# A nanobody on the helical face of a DUF1330 protein

The surface this nanobody covers is mostly helical, with a short stretch of strand and some loop alongside, and it mixes hydrophobic side chains with charges of both signs. It belongs to a DUF1330 domain-containing protein from Pseudomonadota.

Target sequence: MAYLSVLAVTPTSEDWIPDYIGPANRLVAQYGGKYLARTSSHEQLEGPKDDAALRIVIEWPSKEAAVRFMNDPDYMPHLQARAEGSRSFHFLIEGKDDLA

Starting nanobody: QVQLQESGGGLVQAGGSLRLSCAASGGTFDILNAAWFRQAPGKAREFAAGILGNSGVTDYEDSVKGRFTISRDNAKNTMYLQMNSLKPEDTAVYYCAALVQFYDEELGYPRERIYWGKGTQVTVSS

Computed backbone of the complex, before any changes:
Amino acid sequence: MAYLSVLAVTPTSEDWIPDYIGPANRLVAQYGGKYLARTSSHEQLEGPKDDAALRIVIEWPSKEAAVRFMNDPDYMPHLQARAEGSRSFHFLIEGKDDLA
Amino acid sequence: QVQLQESGGGLVQAGGSLRLSCAASGGTFDILNAAWFRQAPGKAREFAAGILGNSGVTDYEDSVKGRFTISRDNAKNTMYLQMNSLKPEDTAVYYCAALVQFYDEELGYPRERIYWGKGTQVTVSS
Repeated sequence: MAYLSVLAVTPTSEDWIPDYIGPANRLVAQYGGKYLARTSSHEQLEGPKDDAALRIVIEWPSKEAAVRFMNDPDYMPHLQARAEGSRSFHFLIEGKDDLA
Repeated sequence: QVQLQESGGGLVQAGGSLRLSCAASGGTFDILNAAWFRQAPGKAREFAAGILGNSGVTDYEDSVKGRFTISRDNAKNTMYLQMNSLKPEDTAVYYCAALVQFYDEELGYPRERIYWGKGTQVTVSS
């Protein structure tokens, strides 16, 4: 069952970003994840104003994959750098339609 | 400053059980994600068990699956690792880590940081 990481990231500093991209790409791939989106090209169509700089969608093969990525010791320093250098939101959602 | 403190380690016979606790203190905060890691002598620190998100999504390293159970008590800001059917190979220093959210009064919005405990020794004898 696929799971989705849905992130909104607004950098508050930029020095960490070049060092983050490579490890993020590698570790997401290591756990079978796939970036479906990672882009500043997004439009807010409704709701209260929400000015994220970047929106990200990662597809995971399972929830266990997403959890292991988040807890990978090689990723955790990079997560810390993003947490200190940005306002970020991250939801892990199951890829299903409960109202179908 | 948030601090994580492990307790509950010790010496136990193979096949025995231990329950580790990780208590978070030092202000007003929420724990978003937490995990236990372990480090055997001469080896790298490795993930053992994690609990993430508001519903408590759990996962376990294959070698502990079925023997270890991670849980948390958000009212006490404490997480636990119940370790059953212990083996000599489980001998390690066990560390808790948590992604902690706190309100930054200067910025007017939440900030997040990873904190680590100092570790507690678990020794499983043959």

Numbering runs sequentially along each chain and follows no antibody scheme. All structures and binding outcomes here are computed, and none has been tested by experiment.

At the start, the nanobody's CDR2 lies against target K63, E64, V67 and R68, its framework residues F37, F47 and W116 cover target N71, P73 and M76, and its CDR3 runs from M76 to R87 of the target. Each round mutates the baseline, the best nanobody so far.

## The helices under CDR3 and CDR2

Round 1 makes I114→V in CDR3, and the variant is predicted to be a far weaker binder than the baseline. The isoleucine rests on target M76, L79 and Q80. Valine is only one methyl group smaller, yet the complex can no longer be modelled reliably, which suggests that this hydrophobic patch needs the full reach of isoleucine.

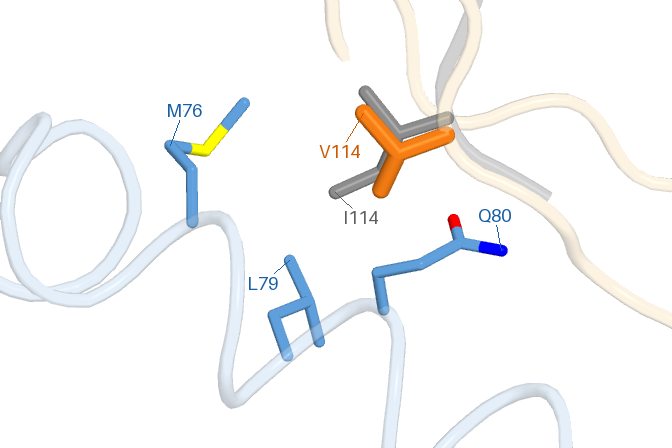
I114→V beside target M76, L79 and Q80, with the old side chain in gray, the new one in orange and target residues in blue. Only one of the repeated predictions is pictured each time, with dashes for its possible hydrogen bonds; the text follows the consensus of the predictions, so the two can differ.

In round 2, predicted affinity after D59→L + R113→Y stands below that of the baseline. In CDR2, leucine keeps the aspartate's packing on target E64, V67 and R68 but loses its salt bridge to R68. In CDR3, tyrosine lies against target E84, where arginine forms a salt bridge. Either lost charge pairing could contribute.

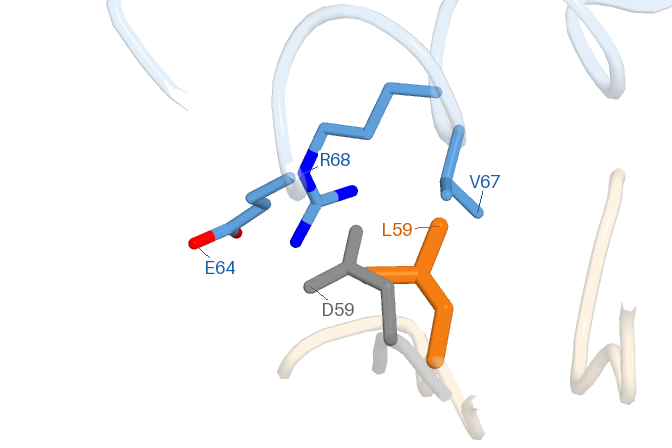
D59→L with target E64, V67 and R68.

Round 3 tries D59→N alone, and predicted affinity improves. The aspartate sits between opposite charges, attracted by target R68 and repelled by target E64. Asparagine has neither the salt bridge nor the repulsion, and it packs on the same residues. Relief from E64 apparently outweighs the lost pairing, and N59 joins the baseline.

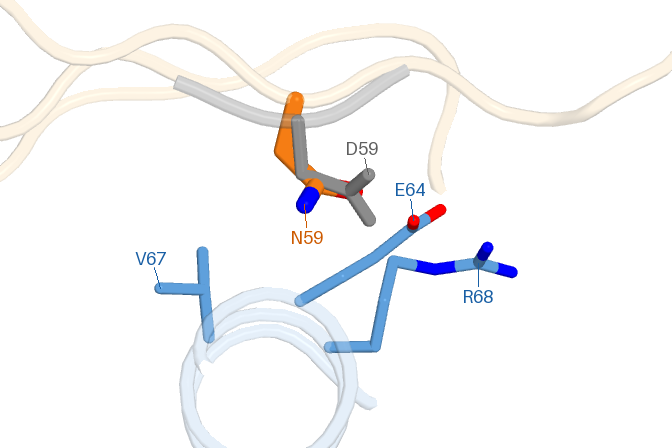
D59→N with target E64, V67 and R68.

## CDR3 beside target L79 to S88

Round 4 introduces E112→I, which is predicted to weaken binding greatly. The glutamate only grazes target A83 and S88, and the variant has no dependable placement on the target, so contacts do not explain the loss. A branched hydrophobic residue may disturb the shape of CDR3.

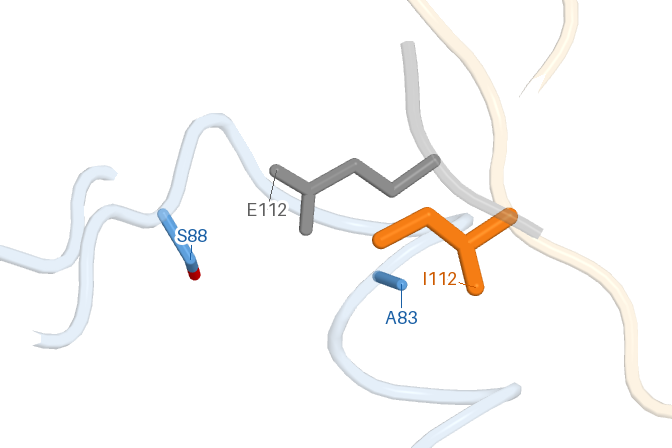
E112→I near target A83 and S88.

In round 5, the binder carrying R113→I + I114→T compares very unfavorably with the baseline in the computation. The mutations remove the charge that pairs with target E84 and put a smaller, polar side chain in place of the one covering target M76, L79 and Q80. No trustworthy complex emerges, and the two effects cannot be separated.

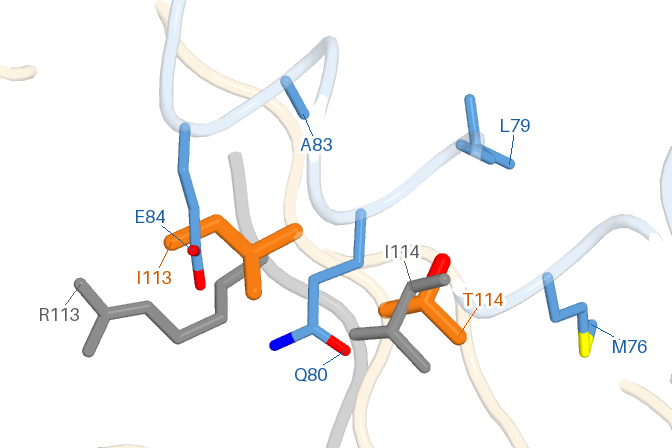
R113→I + I114→T with target M76, L79, Q80, A83 and E84.

In round 6, predicted binding by the I114→D variant trails the baseline by a wide margin. Its position on the target is again uncertain. A carboxylate is costly to strip of water, and the methionine and leucine that the target offers here would give it little in return.

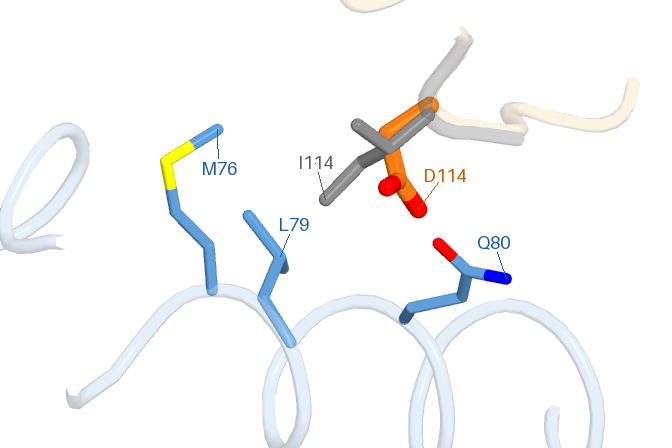
I114→D, laid onto the earlier design's pose, with target M76, L79 and Q80.

## The edges of the site

Round 7 combines V57→T + Y109→F, and the variant is predicted to be a stronger binder. In CDR2, valine only brushes target K63, whereas threonine, similar in size, packs against it and forms a hydrogen bond. In CDR3, phenylalanine keeps the tyrosine's packing on target R87, while the binder's N59 loses touch with target V67. The new hydrogen bond is a plausible source of the gain, though neither mutation is tested alone. Both are carried forward.

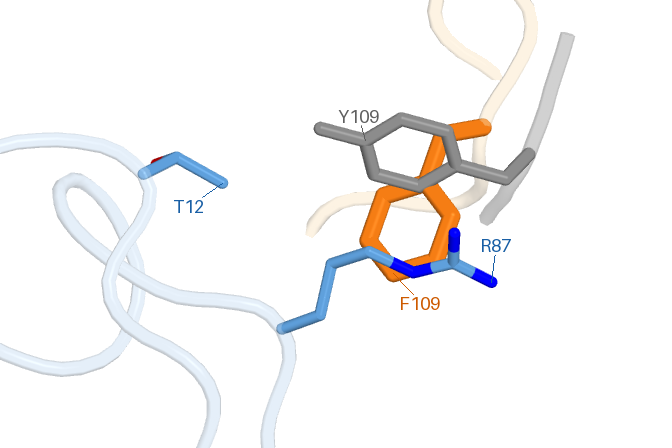
Y109→F with target T12 and R87.

In round 8, predicted affinity after R111→K + I114→P stands far below that of the baseline. R111 hydrogen-bonds to the backbone of target E84, and I114 adds to its packing a backbone hydrogen bond with target Q80. Lysine has less reach than arginine, and proline constrains the loop and lacks a backbone NH. These are only possible causes, since the variant cannot be placed with confidence.

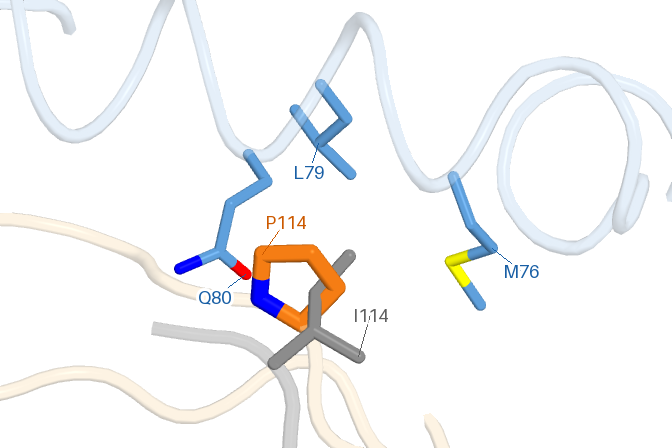
I114→P with target M76, L79 and Q80.

Round 9 makes L107→R + E112→D, both in CDR3, and predicted affinity improves. The leucine has no persistent contact, but arginine hydrogen-bonds to the backbone of target A83, E84 and S86. A helix ends here, and the carbonyls exposed at such an end suit a positively charged donor. D112, like the glutamate, touches the target only lightly.

Other binder residues adjust: F109 gains target T12, R111 trades its backbone hydrogen bond for a salt bridge with target E84, and N59 exchanges packing on target R68 for V67. R107 offers the likeliest explanation, although the pair is only tested together. Both enter the baseline.

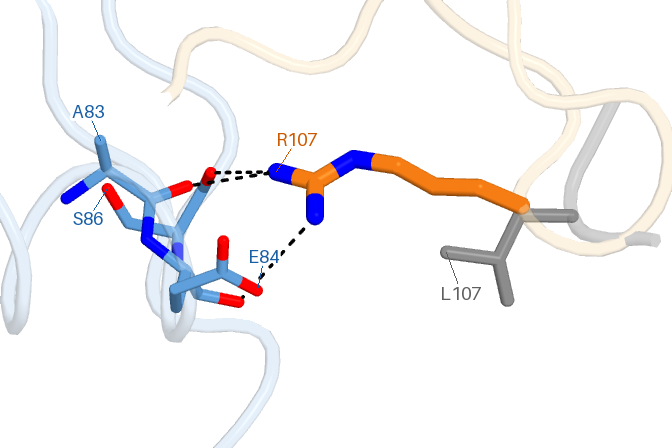
L107→R with target A83, E84 and S86.

## Polar contacts across the site

Round 10 introduces A35→N + R111→E, which is predicted to weaken binding sharply. In CDR1, asparagine packs and hydrogen-bonds with target N71, which alanine hardly reaches. Glutamate at 111, however, loses the salt bridge to target E84 and scarcely touches it. The charge reversal may cost more than the new bond returns, or the larger residue at 35 may itself fit poorly.

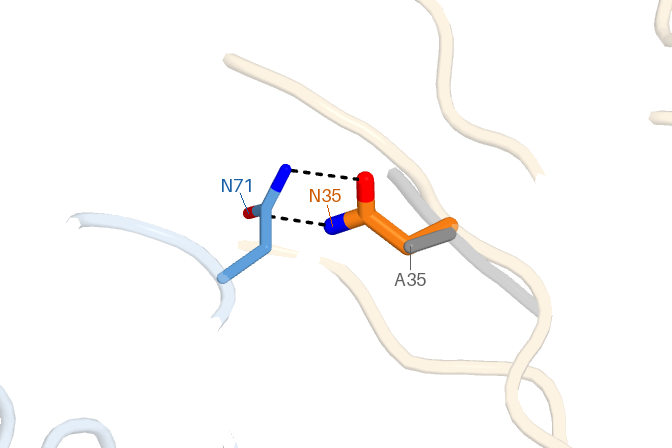
A35→N with target N71.

In round 11, the binder carrying S55→A + R113→T is computed to bind less favorably than the baseline. Alanine gives up a faint CDR2 contact with target K63, and threonine replaces the salt bridge to target E84 with a hydrogen bond. The binder's Y60 gains a backbone hydrogen bond to target R68. The loss of positive charge at 113 seems the more likely cause.

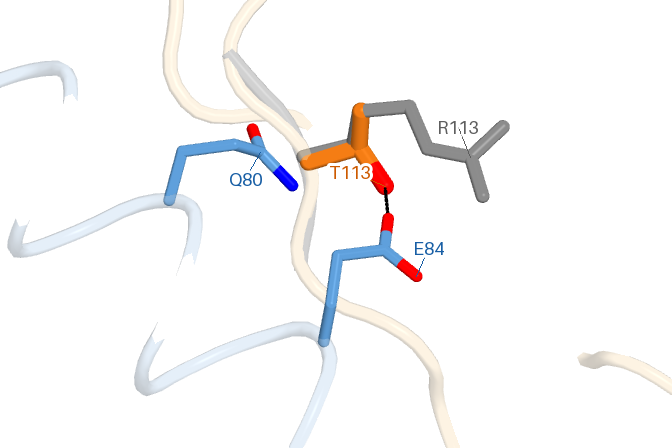
R113→T with target Q80 and E84.

In round 12, predicted binding by the R113→K variant resembles that of the baseline, which keeps its arginine. Lysine makes no salt bridge to target E84 and only skims target Q80. That particular bridge therefore seems dispensable, and a positive charge in the neighborhood may be enough.

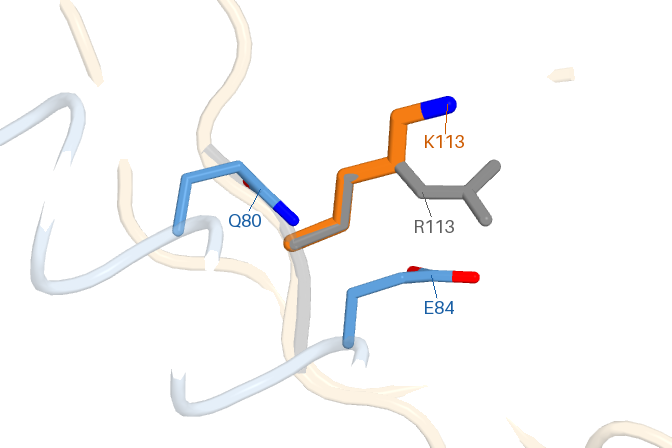
R113→K with target Q80 and E84.

Round 13 combines R107→P + F109→L, and the variant is predicted to be a much weaker binder. Proline cannot donate hydrogen bonds, and those to the backbone of target A83, E84 and S86 disappear. Leucine still packs on target R87 but no longer on T12. The binder's R111 also loses its salt bridge to target E84, while N59 regains target R68. This whole part of CDR3 appears to loosen.

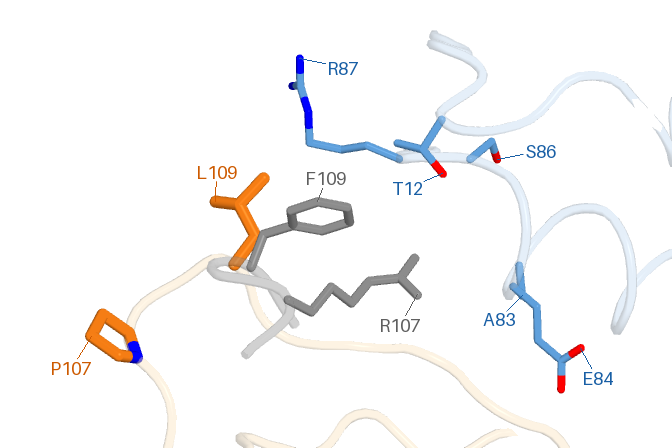
R107→P + F109→L with target T12, A83, E84, S86 and R87.

In round 14, predicted affinity after R107→G + R113→E stands far below that of the baseline. Glycine has no side chain to reach the target backbone, and glutamate brings a like charge close to target E84. The binder's R111 loses its bridge to E84, and its F109 shifts from target T12 to target F89. Lost hydrogen bonds and new repulsion probably both contribute.

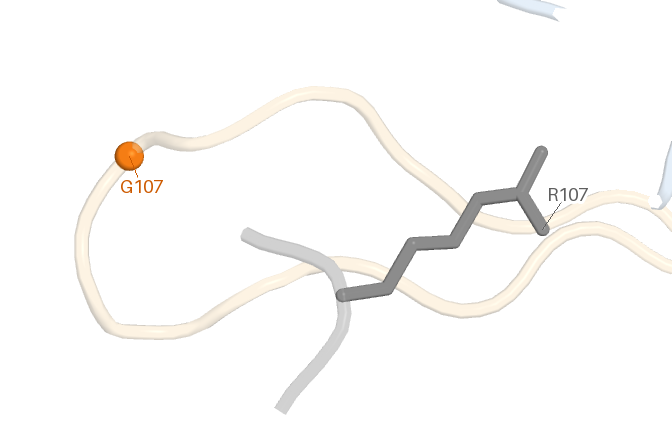
R107→G, with the old binder laid onto the new pose and no target residue close enough to be drawn.

## Target M76 and the helix beyond it

Round 15 makes A35→Q + I114→N, and predicted affinity is greatly reduced. Glutamine hydrogen-bonds to target N71 and packs on N71 and M76. Asparagine keeps the backbone hydrogen bond to target Q80 but loses all of the isoleucine's packing. Elsewhere on the binder, Y60 and R113 gain contacts with target R68 and Q80, while F37 and L52 come away from target N71 and V67. The added contacts do not appear to make up for the lost hydrophobic ones.

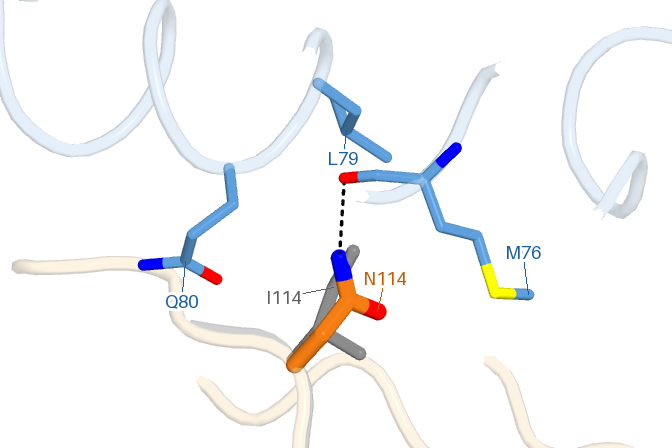
I114→N with target M76, L79 and Q80.

Round 16 introduces I114→F, which is predicted to weaken binding severely. The ring packs on target M76 alone, losing L79, Q80 and the backbone hydrogen bond. Since both valine and phenylalanine fare poorly, the patch seems to select for shape and size as well as hydrophobicity.

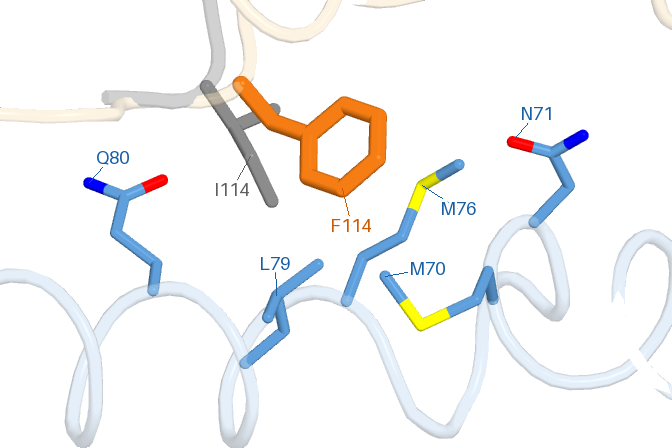
I114→F with target M70, N71, M76, L79 and Q80.

In round 17, the binder carrying R107→L + D112→Q compares unfavorably with the baseline in the computation. The restored leucine makes none of the arginine's hydrogen bonds to the target backbone, and the binder's F109 loses target T12. Glutamine at 112 is as marginal a contact as aspartate. This fits an important role for R107, without excluding an effect of 112 on the loop.

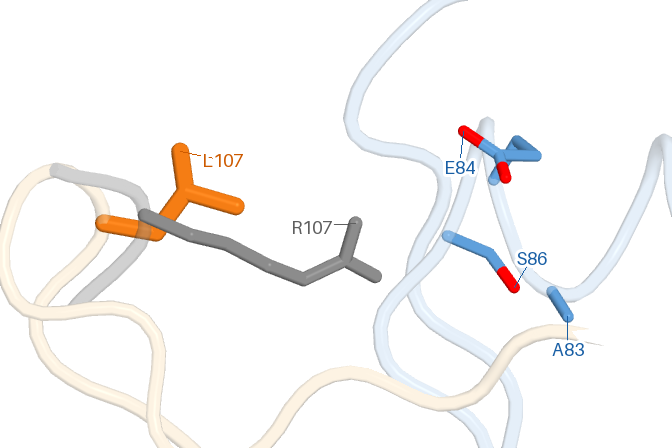
R107→L with target A83, E84 and S86.

In round 18, predicted binding by the A97→P variant falls far behind the baseline. At the base of CDR3, proline packs on target M76, which alanine only grazes, but the binder's I114 loses its packing on target Q80. Proline may distort the foot of the loop and unseat a more valuable contact.

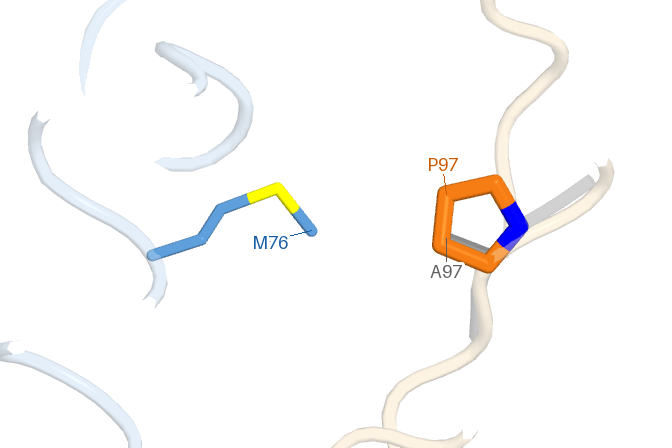
A97→P with target M76.

## What the target asks of a binder

The best design is the one from round 9, carrying V57→T + D59→N + L107→R + Y109→F + E112→D. It is predicted to bind far better than the starting nanobody, and its interface is modelled with confidence.

Final nanobody: QVQLQESGGGLVQAGGSLRLSCAASGGTFDILNAAWFRQAPGKAREFAAGILGNSGTTNYEDSVKGRFTISRDNAKNTMYLQMNSLKPEDTAVYYCAALVQFYDEERGFPRDRIYWGKGTQVTVSS

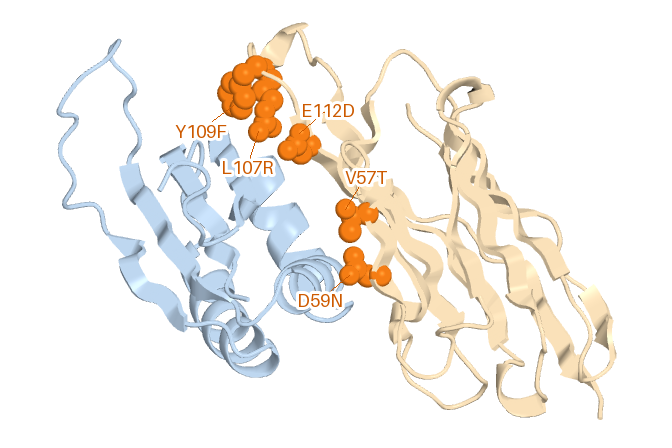
The whole final complex, with the target in pale blue, the binder in pale orange and the side chains that differ from the start as orange spheres.

The predictions favor isoleucine at binder position 114, fitted against target M76, L79 and Q80, with framework F37 and W116 also covering M76. Around target E84 they favor positive charge: arginine at 107 to reach the backbone at the helix end, arginine at 111, and arginine or lysine at 113. The best design also has an aromatic ring at 109, against target T12 and R87, and an acidic residue at 112. Much of this CDR3 evidence comes from paired mutations.

In CDR2, the predictions favor neutral polar side chains: asparagine at 59, near target E64 and R68, and probably threonine at 57, where it hydrogen-bonds to target K63. They argue against smaller, bulkier or polar replacements for I114, acidic residues at 111 or 113, isoleucine at 112, and proline at the base of CDR3.